User: The target is the serine-tRNA synthetase type1 N-terminal domain-containing protein from Nitrospirota.

Target sequence: MWKRIKNNFDSGIGRIKWFSSILSERMKIEFSVIKLVSDRDKKEKERAEKLRLIGERVFELKEQQDKNVLKDKVIAGSISEIEKLNAEIEDINKKVSEVSKVEG

Starting nanobody, numbered sequentially: QVQLVESGGGLVQAGGSLRLSCAASGSISSVNIMGWYRQAPGKQRELVAAILRGGTGGYADSVKGRFTISRDNAKNTVYLQMNSLKPGDTAVYYCNLIQAGGGDVEYYWGQGTQVTVSS

A model of the two together, with the target as the first chain:
Amino acid sequence: MWKRIKNNFDSGIGRIKWFSSILSERMKIEFSVIKLVSDRDKKEKERAEKLRLIGERVFELKEQQDKNVLKDKVIAGSISEIEKLNAEIEDINKKVSEVSKVEG
Amino acid sequence: QVQLVESGGGLVQAGGSLRLSCAASGSISSVNIMGWYRQAPGKQRELVAAILRGGTGGYADSVKGRFTISRDNAKNTVYLQMNSLKPGDTAVYYCNLIQAGGGDVEYYWGQGTQVTVSS
């Protein structure tokens, strides 16, 4: 029973609200950092997948020696998505820095 | 994956003391919160105390001044020193770890250790 309840425990939001009704402001800040770091890790994983796709596509195109690989639609699209992910990751890094300064 | 192993529970008379320990092993993030919850028979699980890696702790009102949470980051171990124990502190005590994971917030629980306070 306990293991199933633990494994099926619902809503991190429910835990956060109950937890935060008892916790100091500094602990709420640390939980916010945990959430931001988790989101950044997800976006870094997505970026790595896009880089993998670019490498795979370049390998497929190796026999087309007069082709500009940067103009290939798969590669160009993946580069565009990586640029978007980089901006999102930078924004998260700024938020983590701002939240950490409140600890000061 | 993280495993949590509690120890230190037992039977103690009212006014006595116990020290609980919880060792975490596996892939521990540098950004985490460790803590203790308890559940008495027929009652909802409640937070007792939580602690950050930097040592800042928080306590439920019912245990403030009697319980002290601490941690040893080198051993990834959290402790709960329980003094001036009361029969109302009787419960199963569970260790908890919350950490940043690869894309999600991760929650881990121990199996629990029984604390029984007799009058």

Model: All structures and binding effects here are model predictions, so experiments might show something different.

User: Trial 1 swaps in A50Y and G103L. Is that variant worth synthesizing for tighter binding?

Model: No, it is predicted to bind worse. At the start, the binder's A50 in CDR2 rests against target F19, and G103 in CDR3 forms a backbone-to-backbone hydrogen bond with target S38. The variant cannot be placed reliably. Added bulk may crowd either spot, and the starting design remains the current lead.

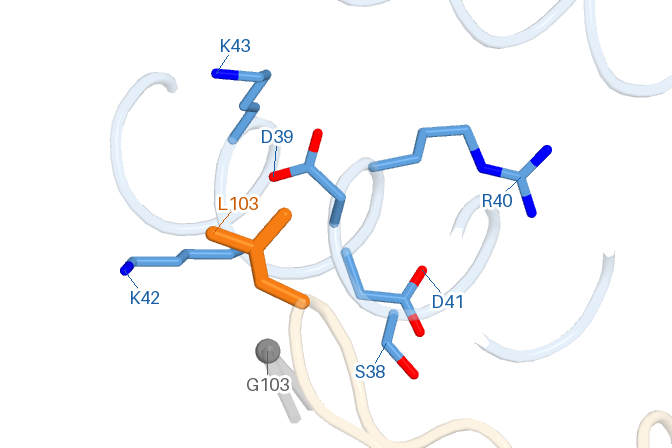
G103L is overlaid on the earlier pose near target S38 and K42, with the old side chain gray, the new one orange and target residues blue. Only one of the repeated predictions is pictured each time, with dashes for its possible hydrogen bonds; the discussion ignores those that don't recur across predictions.

User: Does trial 2, with G101K and G102S, retain, exceed or fall short of the current lead's binding?

Model: It is predicted to fall short. In CDR3, G101 grazes target S38 and D41, and G102 grazes target D41 and K45. No dependable pose emerges after the swaps. Lysine could in principle pair with that aspartate, but the loop may need glycine's flexibility.

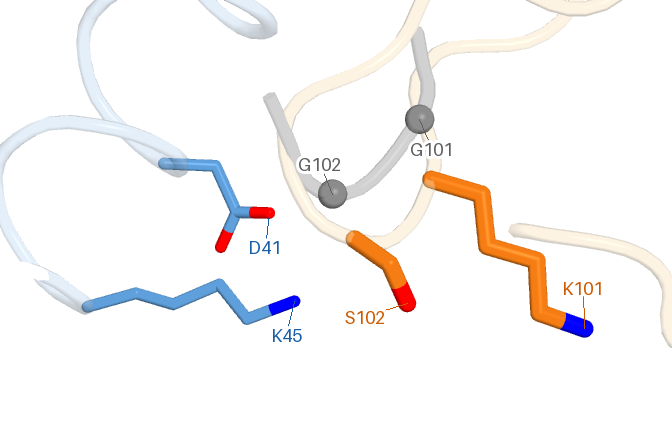
G101K and G102S are shown with target D41 and K45.

User: Is trial 3, I51T with A100V, a gain, a loss or neutral?

Model: A predicted loss. I51 in CDR2 only brushes target M27, while A100 in CDR3 nestles against target I34 and V37. Valine might seem suited to those hydrophobic neighbors, but the variant's placement is uncertain, and neither swap can be singled out.

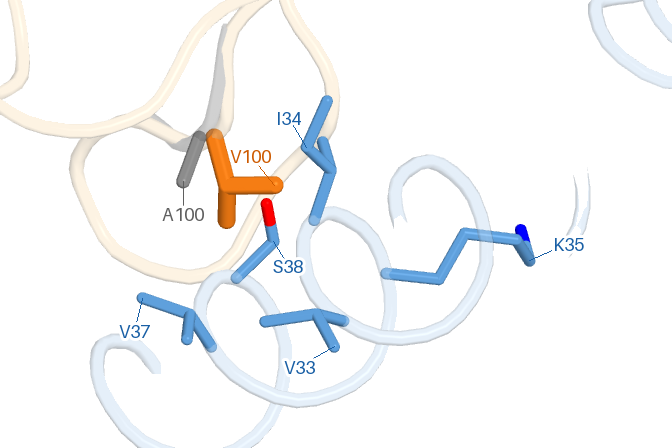
A100V is overlaid on the earlier pose near target I34 and V37.

User: How would you characterise the effect of V31Y in trial 4?

Model: Favorable: predicted binding improves. V31 in CDR1 lies against target V33 and I34, whereas tyrosine contacts target V33 and V37. The longer aromatic side chain reaches the next turn of the helix, plausibly covering more hydrophobic surface. V31Y joins the current lead.

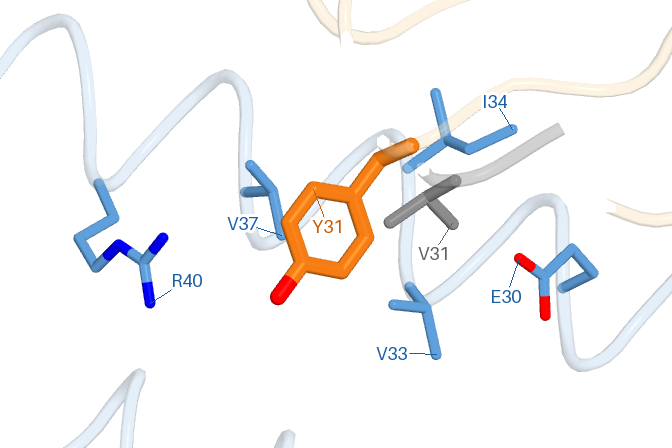
V31Y is shown with target V33, I34 and V37.

User: Is trial 5, combining A50V, I98Y and Y107F, likely to make the binder stickier?

Model: No, it is predicted to be much less sticky. In the current lead, A50 touches target M27, while in CDR3 I98 meets target F31 and Y107 meets target I13 and F31. The variant has no trustworthy pose. Larger residues at 50 and 98 might overfill this hydrophobic patch, though the swaps are not separated.

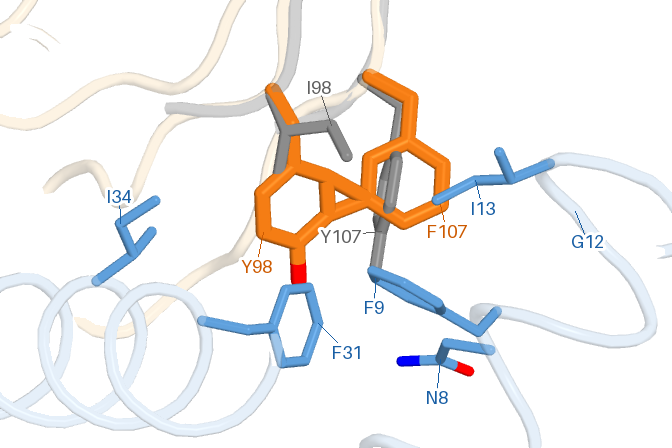
I98Y and Y107F are overlaid on the earlier pose near target I13 and F31.

User: Would I98Y with Q99E be worth making, for trial 6?

Model: No, it is expected to bind far worse. I98 sits against target F31, and its CDR3 neighbor Q99 skims target I34. Again the binding arrangement is unresolved. I98Y features in both of these steep drops, hinting that the ring fits poorly, but a charge near the target's I34 could also cost something.

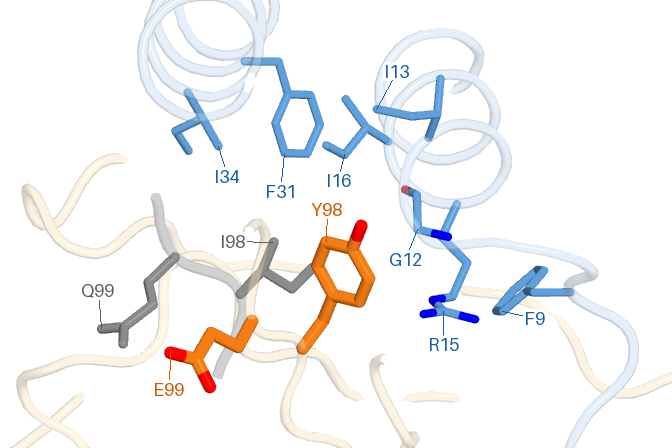
I98Y and Q99E are shown with target F31 and I34.

User: Trial 7 brings I33M and G58E. How does it measure up to the current lead?

Model: It is predicted to exceed it. I33 in CDR1 contacts target E30 and I34, while methionine lies across target M27, E30 and F31. G58 in CDR2 has no consistent partner, but glutamate hydrogen-bonds to target S24, leans on target R26 and M27, and forms a salt bridge with that arginine.

The pose shifts too, bringing binder Y37, L47 and Y107 against target I22, M27 and F19, respectively. A flexible hydrophobic chain and a complementary charge could each help, and both swaps are carried forward.

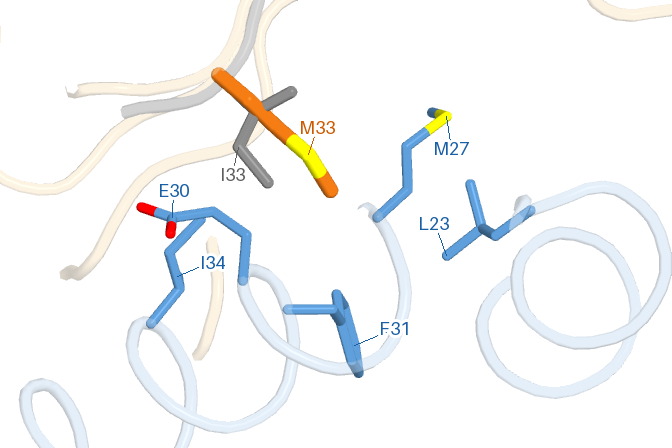
I33M is shown near target M27, E30 and F31, with the old binder overlaid on the new pose.

User: How would you label trial 8, R53S with G103N: gain, loss or neutral?

Model: A large predicted loss. R53 in CDR2 forms a salt bridge with target E30, and G103 now lightly touches target S38 and K42. The variant gives no reliable complex. Serine cannot supply the arginine's charge, and asparagine may constrain CDR3, so either could contribute.

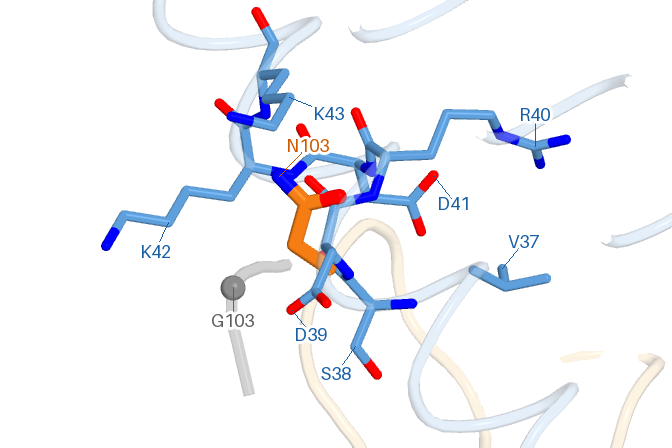
G103N is overlaid on the earlier pose near target S38 and K42.

User: What effect do Y31I and M33I have in trial 9?

Model: Strongly unfavorable: predicted binding suffers badly. Isoleucine at 31 keeps tyrosine's contact with target V37 but loses V33. At 33, isoleucine gives up target M27 and F31, touching E30 and I34 instead. Hydrogen bonds from binder E58 to target S24 and from the binder's G101 backbone to target S38 also vanish, as does binder V105's contact with target F31. Shorter, branched side chains in CDR1 may seat the whole binder less well.

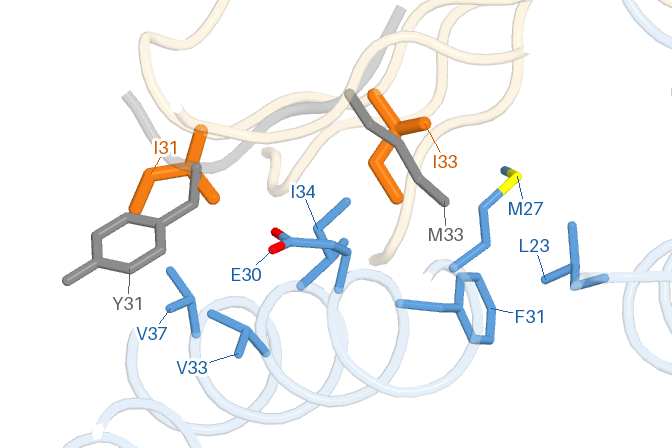
Y31I and M33I are shown with target M27, F31, V33 and V37.

User: Are G54D, E106Q and Y107I likely to make it stickier in trial 10?

Model: Yes, it is expected to be stickier. G54 in CDR2 has no regular contact, whereas aspartate forms a salt bridge with target R26. In CDR3, position 106 has no lasting partner before or after, and isoleucine at 107 keeps target F19 while dropping tyrosine's contacts with target R15 and F31.

Nearby, binder A100 settles against target S38, the G103 backbone hydrogen-bonds to that serine, and binder D104 pairs with target K35. Binder Y31, M33 and L52 lose target V33, F31 and M27, respectively. The new polar contacts may outweigh the lost packing, though no single swap can take the credit. All three enter the current lead.

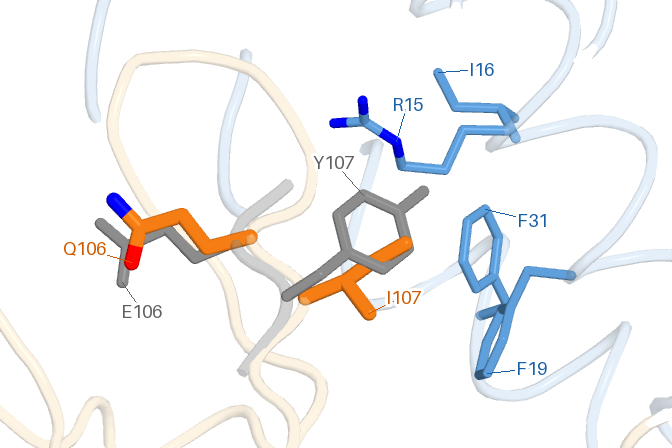
E106Q and Y107I are shown with target R15, F19 and F31.

User: Is trial 11, N32S with M33I, worth synthesizing?

Model: No, it is predicted to bind more weakly. Position 32 in CDR1 just grazes target I34 either way. Isoleucine at 33 again trades target M27 for I34. Some hydrophobic contacts appear elsewhere, but binder A100, G101 and G103 lose their hold on target S38. Both returns to isoleucine fare worse, suggesting methionine suits this spot, although neither tests it alone.

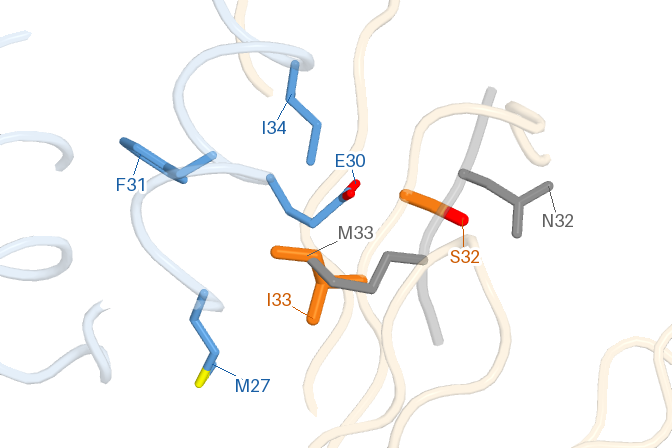
N32S and M33I are shown with target M27, E30 and I34.

User: Does G103R alone, in trial 12, match, beat or trail the current lead?

Model: It trails it in the predictions. The glycine's backbone hydrogen bond to target S38 gives way to a glancing contact between arginine and target K42. Binder D104 also loses its salt bridge to target K35 and its backbone bond to S38, despite added packing elsewhere. Glycine probably lets the loop hug the helix, which fits the other variants at 103 so far.

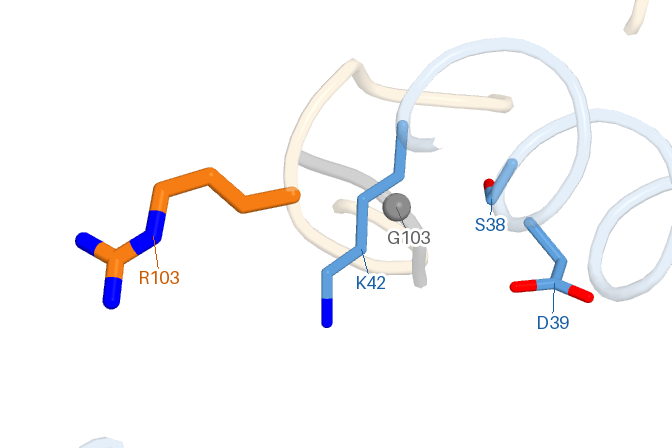
G103R is shown with target S38, D39 and K42.

User: Gain, loss or neutral for trial 13, with A100Q, G101L and G103L?

Model: A large predicted loss. A100 rests on target S38, and the G101 and G103 backbones hydrogen-bond to it. With all of them enlarged, no convincing pose is found. This stretch of CDR3 seems to need small residues to get close.

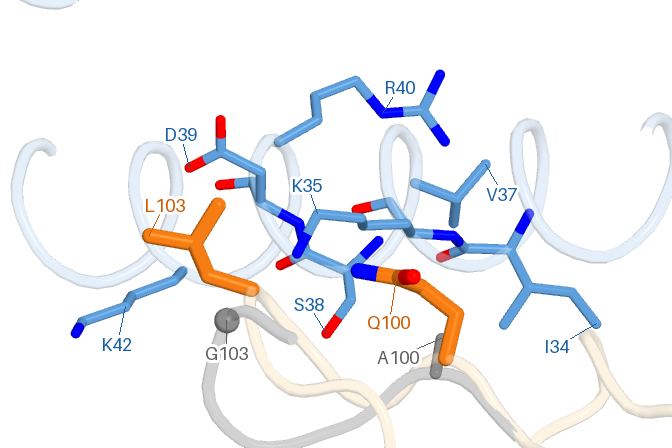
A100Q and G103L are overlaid on the earlier pose near target V37 and S38.

User: How would you describe the effect of A100E in trial 14?

Model: Unfavorable: modelled binding suffers. Alanine touches target S38, while glutamate also reaches target V37 and D41, putting like charges close together. The binder's G102 backbone gains a hydrogen bond to target K45, but G101 and G103 lose theirs to target S38, and binder D104 parts from target K35. Bulk may disturb the loop, as it might with valine and glutamine, with repulsion adding to the cost here.

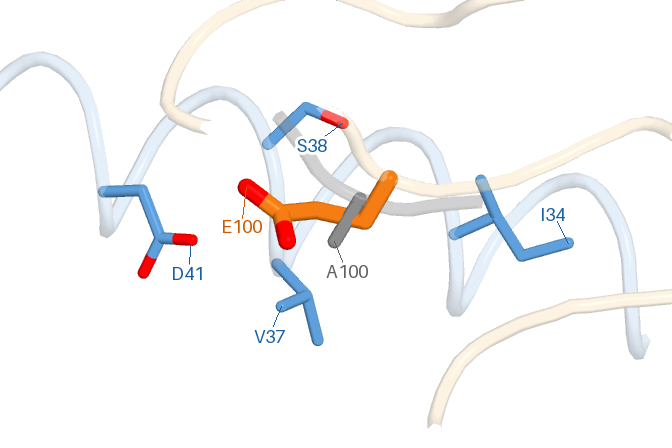
A100E is shown with target V37, S38 and D41.

User: Is I107R likely to make the binder stickier in trial 15?

Model: No, it is expected to be far less sticky. Isoleucine lies against target F19, whereas arginine finds no stable partner. The pose shifts, binder N96 and I98 also leave F19, and framework Y37 leaves target I22. A charged side chain appears to be a poor match for this hydrophobic cluster.

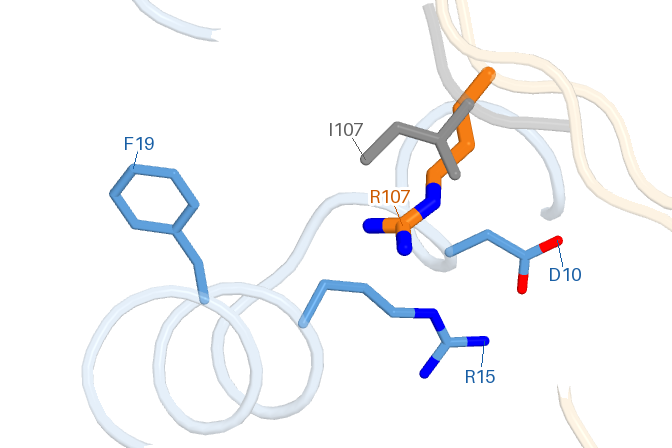
I107R is shown with target D10, R15 and F19.

User: Would trial 16, L52W with E58T, be worth making?

Model: No, its predicted binding is far worse. In CDR2, L52 fits against target R26 and E30, and E58 hydrogen-bonds to target S24 while lying along R26 and M27. The variant's position cannot be pinned down. Tryptophan may be too large, or threonine too short to stand in for glutamate.

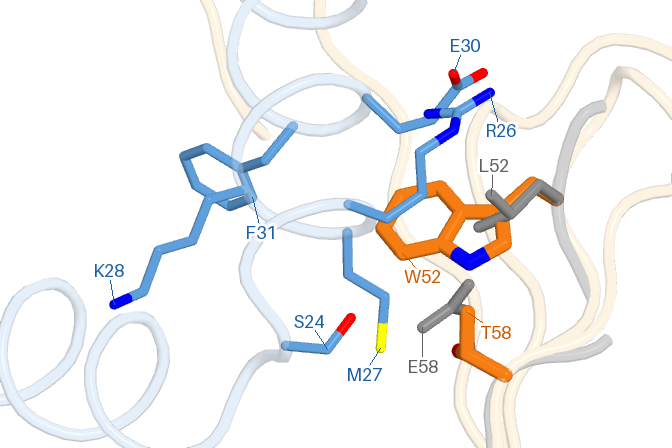
L52W and E58T are overlaid on the earlier pose near target S24, R26 and E30.

User: Where does trial 17, E58W with A100Q, stand against the current lead?

Model: It is predicted to fall far short. The swaps replace the glutamate bonded to target S24 and the alanine tucked against target S38, and no credible pose results. Both ends of the interface receive extra bulk, so the cause is ambiguous.

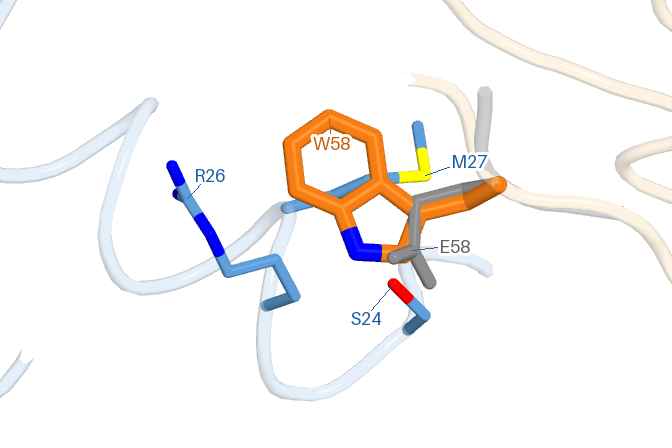
E58W is overlaid on the earlier pose near target S24, R26 and M27.

User: Would you call E58Q, in trial 18, a gain, a loss or neutral?

Model: A predicted loss. Glutamine keeps the hydrogen bond to target S24 and the packing with target R26 and M27, so local contacts do not explain it. Farther off, some packing is gained, but binder A100 and G103 lose target S38 and D104 loses target K35. The negative charge near the target's R26 may matter, and threonine and tryptophan lack it too.

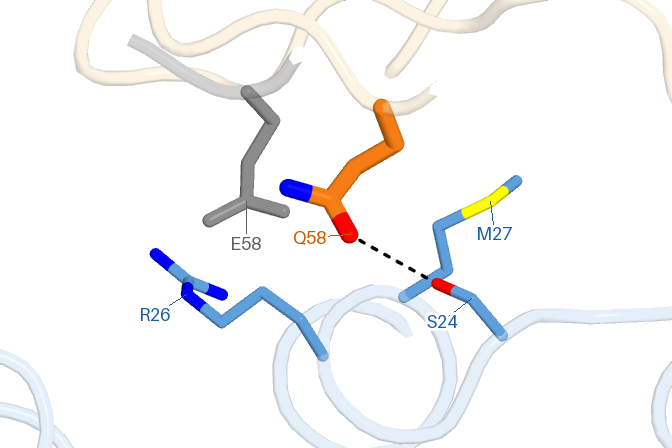
E58Q is shown with target S24, R26 and M27.

User: What is the effect of Y31F with G103Y in trial 19?

Model: Strongly unfavorable: computed binding drops sharply. Phenylalanine at 31 loses tyrosine's contact with target V37 and finds no replacement. Tyrosine at 103 leans on target K35 instead of bonding to target S38. The pose shifts, with binder A100 leaving S38 and D104 losing both S38 and K35. This echoes G103R, so the drop need not come from the missing hydroxyl at 31.

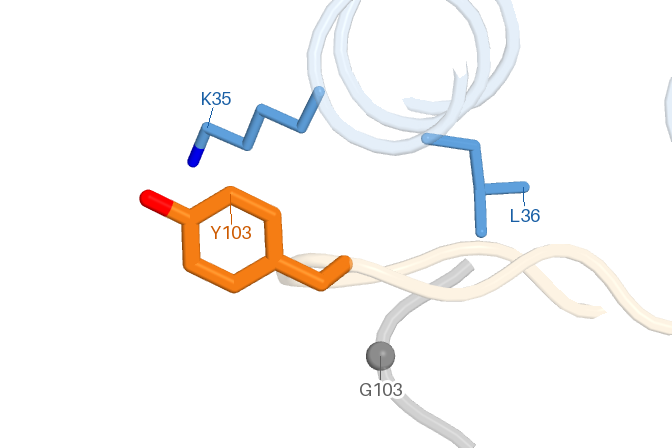
G103Y is shown near target K35 and L36, with the old binder overlaid on the new pose.

User: Which design is best overall?

Model: The trial 10 design, carrying V31Y, I33M, G54D, G58E, E106Q and Y107I. It is predicted to bind far better than the start, with moderate confidence in the modelled interface.

Its sequence: QVQLVESGGGLVQAGGSLRLSCAASGSISSYNMMGWYRQAPGKQRELVAAILRDGTGEYADSVKGRFTISRDNAKNTVYLQMNSLKPGDTAVYYCNLIQAGGGDVQIYWGQGTQVTVSS

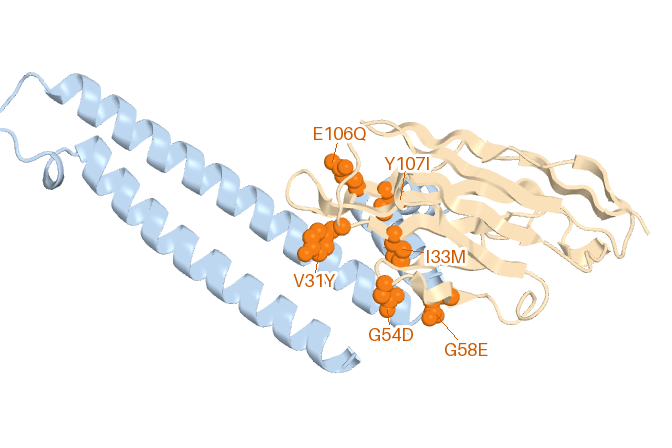
The final complex shows the target in pale blue, the binder in pale orange and the side chains changed from the start as orange spheres.

User: So what does this target want from a binder?

Model: The predictions favor hydrophobic cover for the target's W18, F19, I22, M27 and F31. The binder supplies it through framework Y37, L47 and W109, CDR1 M33, and CDR3 I98, V105 and I107, while its Y31 reaches target V37.

Around that core they favor acidic residues at binder 54 and 58, beside target R26 and S24, and at 104, opposite target K35. Binder L52 and R53 lie against target E30. Alanine at 100 and glycines at 101 and 103 appear to let CDR3 approach target S38 closely enough for backbone hydrogen bonds.

They disfavor bulk in that CDR3 stretch, an acid at 100 near target D41, arginine at 107 and removing the charge at 58. Tyrosine at 98, isoleucine at 33 and larger residues at 50 or 52 also look risky, though those appear only alongside other swaps.